# Nanobody variants against the PRC barrel domain of RimM

The target was the PRC barrel domain of ribosome maturation factor RimM from Hahella chejuensis.

Target sequence: EGEYYWRQLEGLTVFTSEGVNIGRVSHLIETGANDVLVVIGSAESIDKRERLIPYLPGQFIENIDLDKNLMVVDWDPDF

Starting nanobody, numbered sequentially along the chain: EVQLVESGGGVVQPGGSLRLSCAASGFTFSDNPMPWYRQAAGIERELIARISTRNNTKYVDSVKGRFTISRDNSENTMYLQMNSLRAEDTGLYYCAKIDYHARYRDGYRIWGQGTLVTVSS

Structure prediction before any mutation:
Amino acid sequence: EGEYYWRQLEGLTVFTSEGVNIGRVSHLIETGANDVLVVIGSAESIDKRERLIPYLPGQFIENIDLDKNLMVVDWDPDF
Amino acid sequence: EVQLVESGGGVVQPGGSLRLSCAASGFTFSDNPMPWYRQAAGIERELIARISTRNNTKYVDSVKGRFTISRDNSENTMYLQMNSLRAEDTGLYYCAKIDYHARYRDGYRIWGQGTLVTVSS
């Protein structure tokens, strides 16, 4: 189904829907409304920016593929 | 095997309309965001529109308000409705499947053959 433990998400390579590598999931932050992915730059990413992406699988998360160690997000890399 | 077949191109006058289709097979269409690209003579293919797995759309400024991207997951087909066509819209139109790979800065594209749109008076 669509539920994952936080440890399964840590270290995944994050791509935007358009195919841009924006880094890796460092960790998640618990908030009152939803969890937030902290995505940090990697050797392969477009830049070294830290990005905070709401962990909302029905909205911002397109796909999670643990076998390929990647996640696809609907997110503007310039935001 | 991934296959993408574009169709619906043709010759139209300025101000005219065309509807392009991209029929997909060989992958789980509903799990993939889907882009349209176009290629005018002498330049690289450019992304012009994209539809997410949740039907969120994005367009480049030059087509915004004139083109509408949509998808029908039950038919494994993406569409591009093109209205108010201009001469500068002339080119080959492609859909693609993006193959994401952790070792690369950008995912690579598996392309269809393209469908030609010619806007001429």

Every structure and outcome here was a computed prediction, with nothing measured at the bench.

## Step 1: p.Tyr100Glu

The CDR3 replacement p.Tyr100Glu came out behind the starting design in the prediction. The binder's Tyr100 had rested against target Phe15, Gly19, Leu70 and Val72 and hydrogen-bonded to the backbone of target Ser17. The variant could not be placed reliably, so its contacts were unknown. Glutamate probably suited this largely nonpolar patch poorly, being charged and lacking a ring. The starting design remained the baseline.

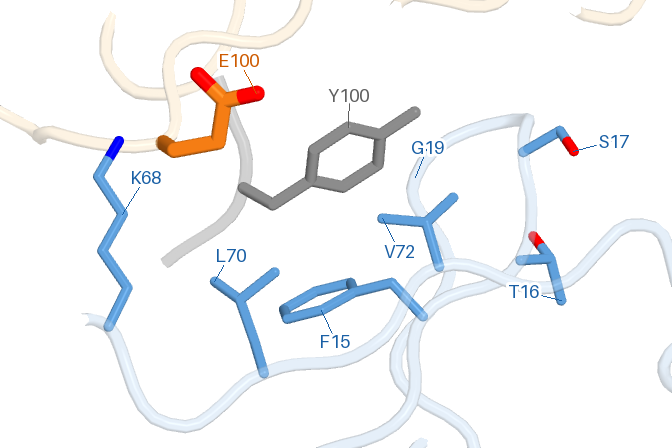
The p.Tyr100Glu variant laid onto the earlier pose, with the old side chain gray, the new one orange and target residues, including Phe15, Ser17, Leu70 and Val72, blue. Throughout, dashed lines are the polar contacts of just the one model drawn; only those that persist from model to model count as bonds in the text.

## Step 2: p.Ala102Pro

With p.Ala102Pro in CDR3, the nanobody was expected to be a stronger binder. Alanine had touched only Thr13 on a target strand, while proline kept that contact and also reached target Leu70. The extra nonpolar surface plausibly covered more of the hydrophobic patch used by the binder's Tyr100. This variant became the baseline.

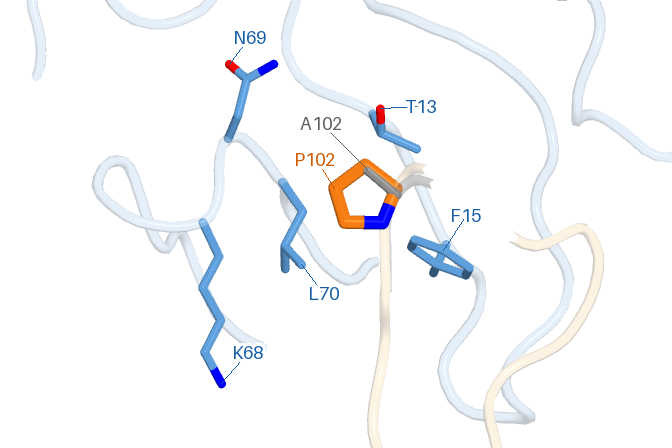
The site of p.Ala102Pro, with target Thr13, Phe15 and Leu70.

## Step 3: p.Arg50Tyr

The prediction put p.Arg50Tyr, in CDR2, behind the baseline, and it was dropped. Arginine had formed salt bridges with target Glu18 and Asp74. Tyrosine lay against target Ser17 and Glu18 and hydrogen-bonded to Asp74, but offered no positive charge to these acidic loops, a likely reason for the decline. The binder's Pro33 and Thr53 also lost their packing against target Glu62, and its Arg54 lost a hydrogen bond to the backbone of target Ile61.

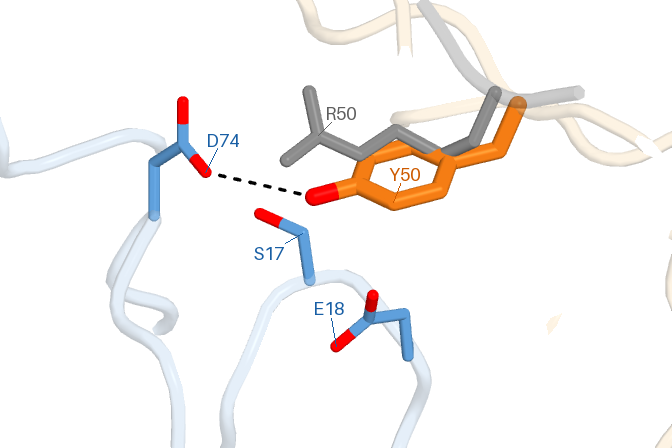
Target Ser17, Glu18 and Asp74 around p.Arg50Tyr.

## Step 4: p.Arg54Phe

Also in CDR2, p.Arg54Phe came out ahead in the prediction. Arginine had hydrogen-bonded to the target backbone at Pro57 and Ile61 and touched Gly58. Phenylalanine gave up those bonds and settled against target Gly58, Gln59, Phe60, Glu62 and Asp74. Broad contact from a flat ring seemed to suit this mostly loop surface better than hydrogen bonds from a flexible side chain, which must compete with water. The replacement joined Pro102 in the baseline.

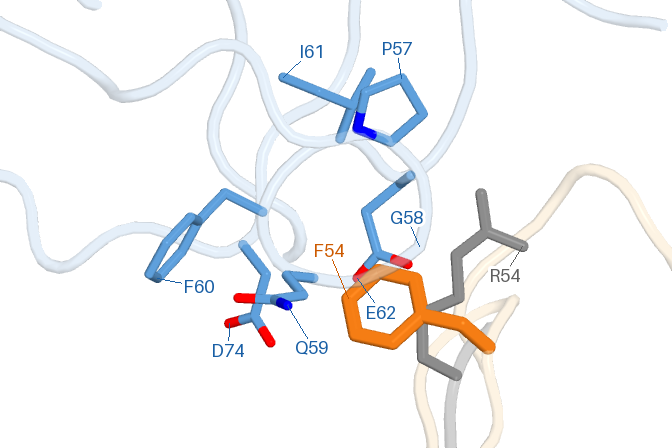
The replacement p.Arg54Phe beside target Pro57 through Glu62 and Asp74.

## Step 5: p.Pro33Asn

The variant carrying p.Pro33Asn in CDR1 was expected to be a much weaker binder. Proline had sat against target Ser17 and Glu62. Asparagine still touched Glu62 and added a hydrogen bond to it, but left Ser17. Meanwhile the binder's Thr53 lost hydrogen bonds to Glu62, and its Asp31 lost contact with target Asn63. The new amide may have disrupted the arrangement around Glu62 by competing for it. Pro33 was kept.

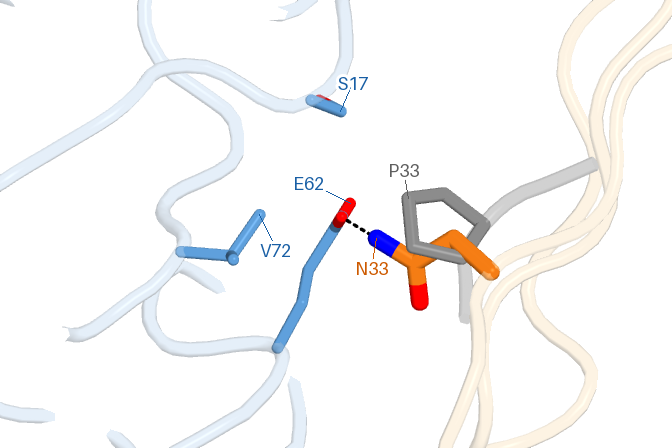
A view of p.Pro33Asn with target Ser17, Glu62 and Val72.

## Step 6: p.Asp31Phe

Making p.Asp31Phe in CDR1 left the prediction about level with the baseline. Both aspartate and phenylalanine leaned on target Asn63, and the ring found no further partner. Neither negative charge nor aromatic bulk appeared to matter much for this contact, and the baseline retained Asp31.

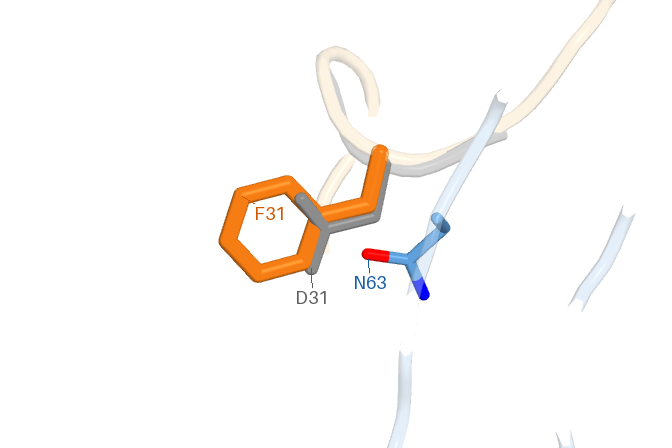
The replacement p.Asp31Phe next to target Asn63.

## Step 7: p.Arg105Ser

Predicted binding was essentially unchanged by p.Arg105Ser in CDR3. Serine lost the contact that arginine had made with target Ile46, but preserved the backbone-to-backbone hydrogen bond with target Asn21. This suggested that any contribution from the position came mainly through its main chain. The replacement was not carried forward.

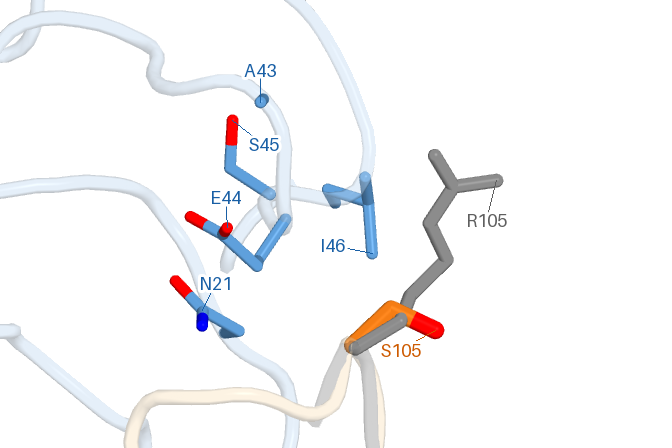
The site of p.Arg105Ser, with target Asn21 and Ala43 through Ile46.

## Step 8: p.Ser52Tyr

In CDR2, p.Ser52Tyr came out far behind in the prediction. Serine had only grazed target Glu62 and Asp74, whereas tyrosine pressed against both. The binder's Arg50 gained packing against target Glu18 but lost its salt bridge to Asp74. Binder Asn56 also lost its hydrogen bond to Asp74, and binder Phe54 its contact with Glu62. The large ring probably crowded its neighbours away from their partners. Ser52 stayed.

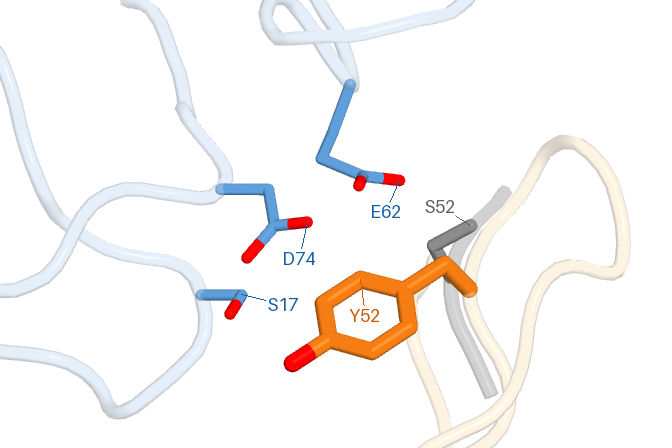
Target Ser17, Glu62 and Asp74 around p.Ser52Tyr.

## Step 9: p.Ser52Thr

With p.Ser52Thr at the same position, the design was expected to be a much weaker binder than the baseline, and it was set aside. Serine had lain at the edge of contact with target Glu62 and Asp74, but the threonine variant gave no trustworthy arrangement to compare. Contacts therefore could not explain so large an effect from an added methyl group.

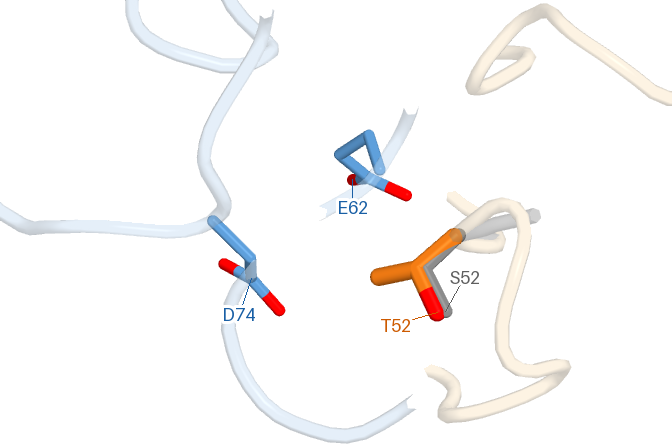
The p.Ser52Thr variant laid onto the earlier pose, with target Glu62 and Asp74.

## Step 10: p.His101Asp

The CDR3 replacement p.His101Asp came out far ahead in the prediction. Histidine and aspartate each made only glancing contact with target Phe15, so the contacts did not explain the gain. An effect on the loop's shape between the binder's Tyr100 and Pro102 was conceivable but unproven. The baseline now carried Phe54, Asp101 and Pro102.

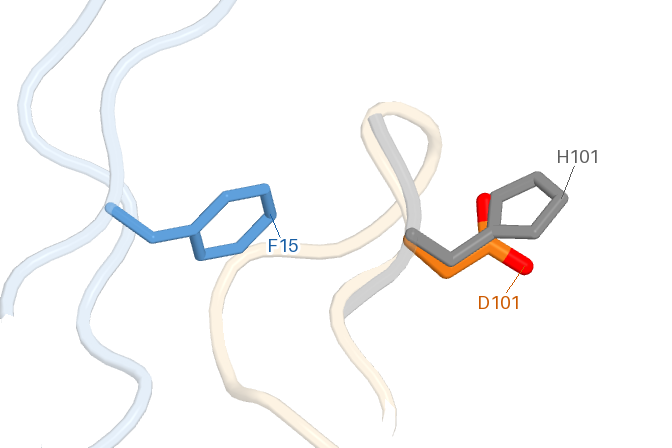
The replacement p.His101Asp beside target Phe15.

## Step 11: p.Asn56His

The prediction for p.Asn56His, in CDR2, roughly matched the baseline. Asparagine had hydrogen-bonded to target Asp74, which histidine merely brushed. That bond seemed dispensable on its own, perhaps because other CDR2 residues also engaged Asp74. The baseline kept Asn56.

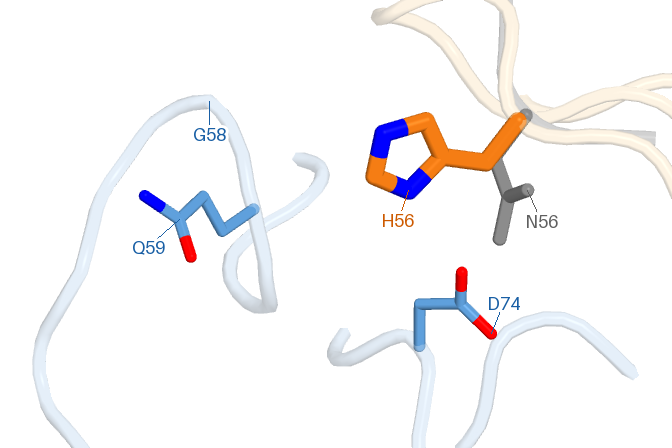
A view of p.Asn56His with target Gly58, Gln59 and Asp74.

## Step 12: p.Asp106Leu

A weaker binder was expected from p.Asp106Leu in CDR3, and it was not adopted. Aspartate had scarcely reached target Gly19 and Val20, while leucine made nonpolar contact with Val20. That added contact did not account for the decline. Aspartate may have better supported the local loop shape, since the binder's flanking Arg105 and Gly107 both hydrogen-bonded to the target backbone.

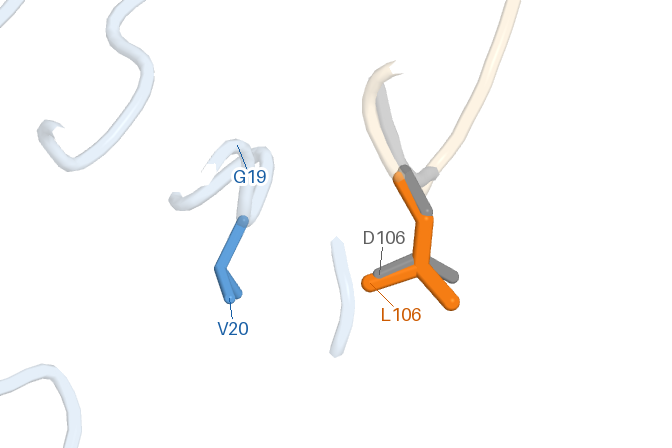
Target Gly19 and Val20 beside p.Asp106Leu.

## Step 13: p.Asp31Ala

In CDR1, p.Asp31Ala came out neither ahead nor behind in the prediction. Alanine maintained the contact with target Asn63 despite lacking aspartate's carboxylate. Together with step 6, this pointed to a tolerant position where small, acidic and aromatic side chains served about equally. The baseline was unchanged.

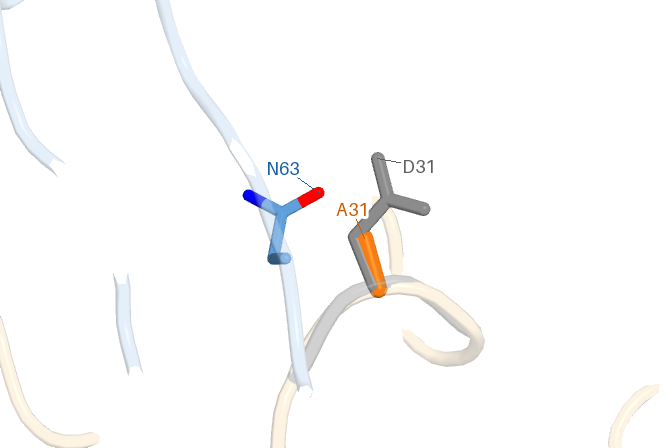
The site of p.Asp31Ala, with target Asn63.

## Step 14: p.Pro102Val

After p.Pro102Val in CDR3, the nanobody was expected to bind about as well as the baseline. Valine touched target Thr13 and Leu70, just as proline had. The gain in step 2 was thus more likely due to nonpolar contact reaching Leu70 than to proline's particular backbone constraint. Pro102 remained in place.

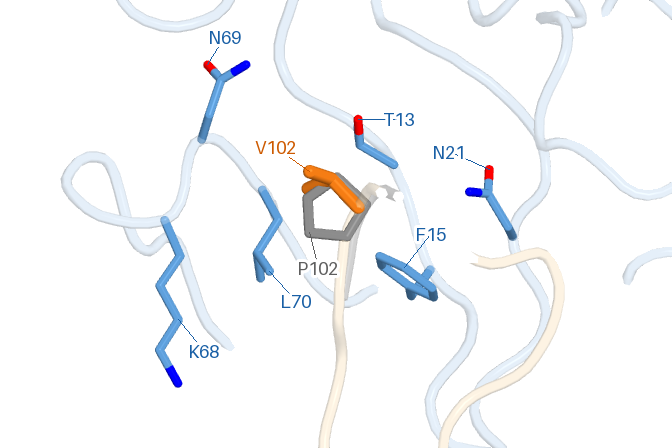
The replacement p.Pro102Val among target residues including Thr13, Phe15 and Leu70.

## Step 15: p.Ser52Thr

Applied to the baseline that now held Asp101, p.Ser52Thr came out about even in the prediction. Threonine fitted against target Glu62 and Asp74, which serine had only skimmed. The same CDR2 replacement had fallen far behind in step 9, in a background that differed only at binder position 101. Its effect apparently depended on context, though the contacts did not show why. Ser52 was retained.

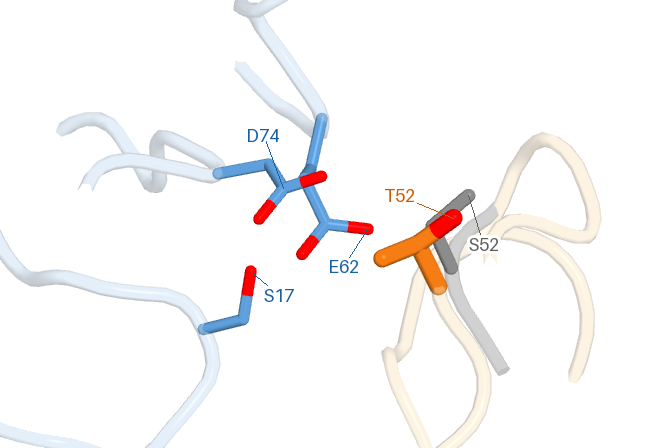
A view of p.Ser52Thr with target Ser17, Glu62 and Asp74.

## Step 16: p.Tyr100Phe

The prediction placed p.Tyr100Phe, in CDR3, behind the baseline. Phenylalanine preserved the ring's contacts with target Phe15, Gly19, Leu70 and Val72, but had no hydroxyl to bond with the backbone of target Ser17. Since the side chains differ only by that group, the hydrogen bond appeared to add something beyond the packing. Tyr100 stayed.

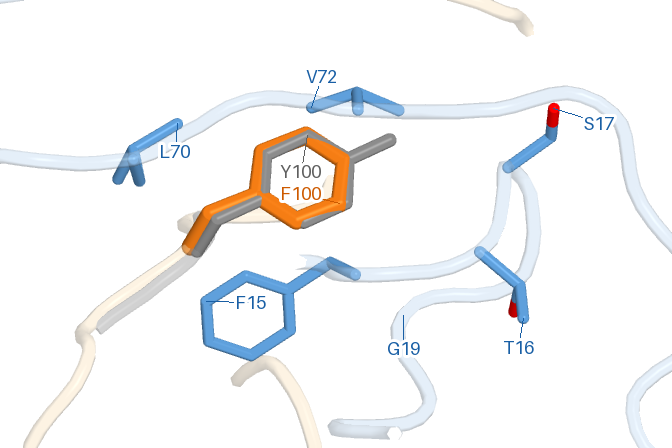
Target Phe15, Ser17, Gly19, Leu70 and Val72 around p.Tyr100Phe.

## Step 17: p.Pro102Asp

With p.Pro102Asp in CDR3, the design was expected to be a much weaker binder. Aspartate kept proline's contact with target Thr13 and formed a salt bridge with target Arg24, but no longer touched Leu70. The backbone of the binder's Tyr104 also lost its hydrogen bond to target Asn21. The new charge pair apparently could not make up for these losses, and the replacement was discarded.

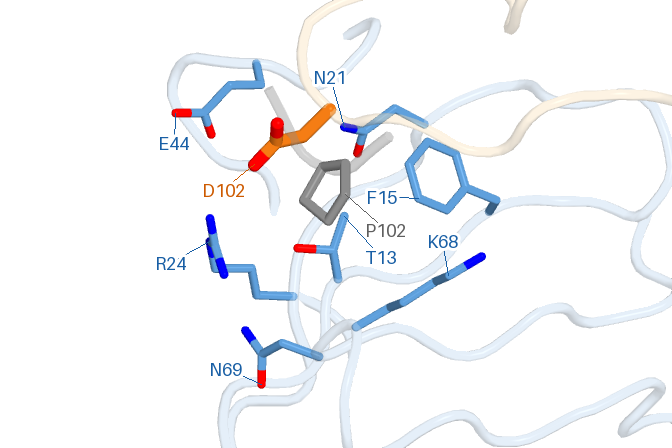
The site of p.Pro102Asp, with target Thr13, Phe15, Asn21 and Arg24.

## The final design

The best design overall was p.Arg54Phe + p.His101Asp + p.Ala102Pro, which came out far ahead of the start in the prediction and had a confidently modelled interface.

Final sequence: EVQLVESGGGVVQPGGSLRLSCAASGFTFSDNPMPWYRQAAGIERELIARISTFNNTKYVDSVKGRFTISRDNSENTMYLQMNSLRAEDTGLYYCAKIDYDPRYRDGYRIWGQGTLVTVSS

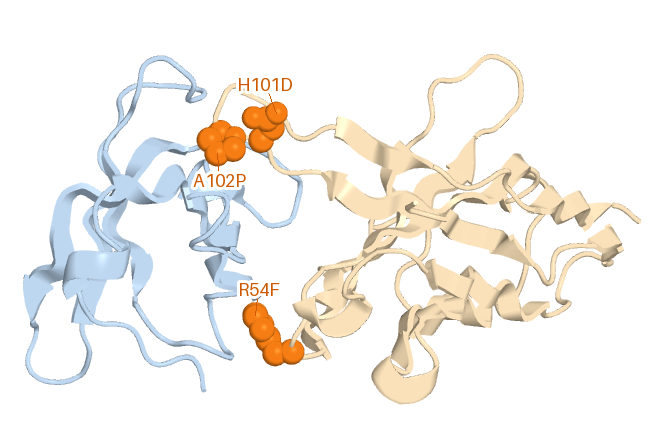
The whole final complex, with the target pale blue, the binder pale orange and the side chains that differ from the start as orange spheres.

## What the predictions favored for this target

In CDR3, the predictions favored nonpolar coverage of the target patch formed by Thr13, Phe15, Leu70 and Val72. Binder position 100 did best with tyrosine, supplying both a ring and a hydroxyl, and position 102 with a compact nonpolar residue, proline or valine. Aspartate was preferred to histidine at 101 and to leucine at 106, for reasons the contacts left open. The binder's backbone at 104, 105 and 107 tied the loop to target Asn21 and Gly19.

Around the target's acidic Glu18, Glu62 and Asp74, the favored binder had arginine at 50 for salt bridges, phenylalanine at 54 for broad packing, and proline at 33, with Thr53 hydrogen-bonded to Glu62. A small serine was the safest choice at 52, where threonine was tolerated in only one background. Binder positions 31, 56 and 105 accepted the replacements tried.

The predictions argued against acidic side chains at binder positions 100 and 102, tyrosine at 50 or 52, and asparagine at 33. Several of these made a new contact while established ones nearby disappeared, so a replacement was best judged by its effect on the whole modelled interface.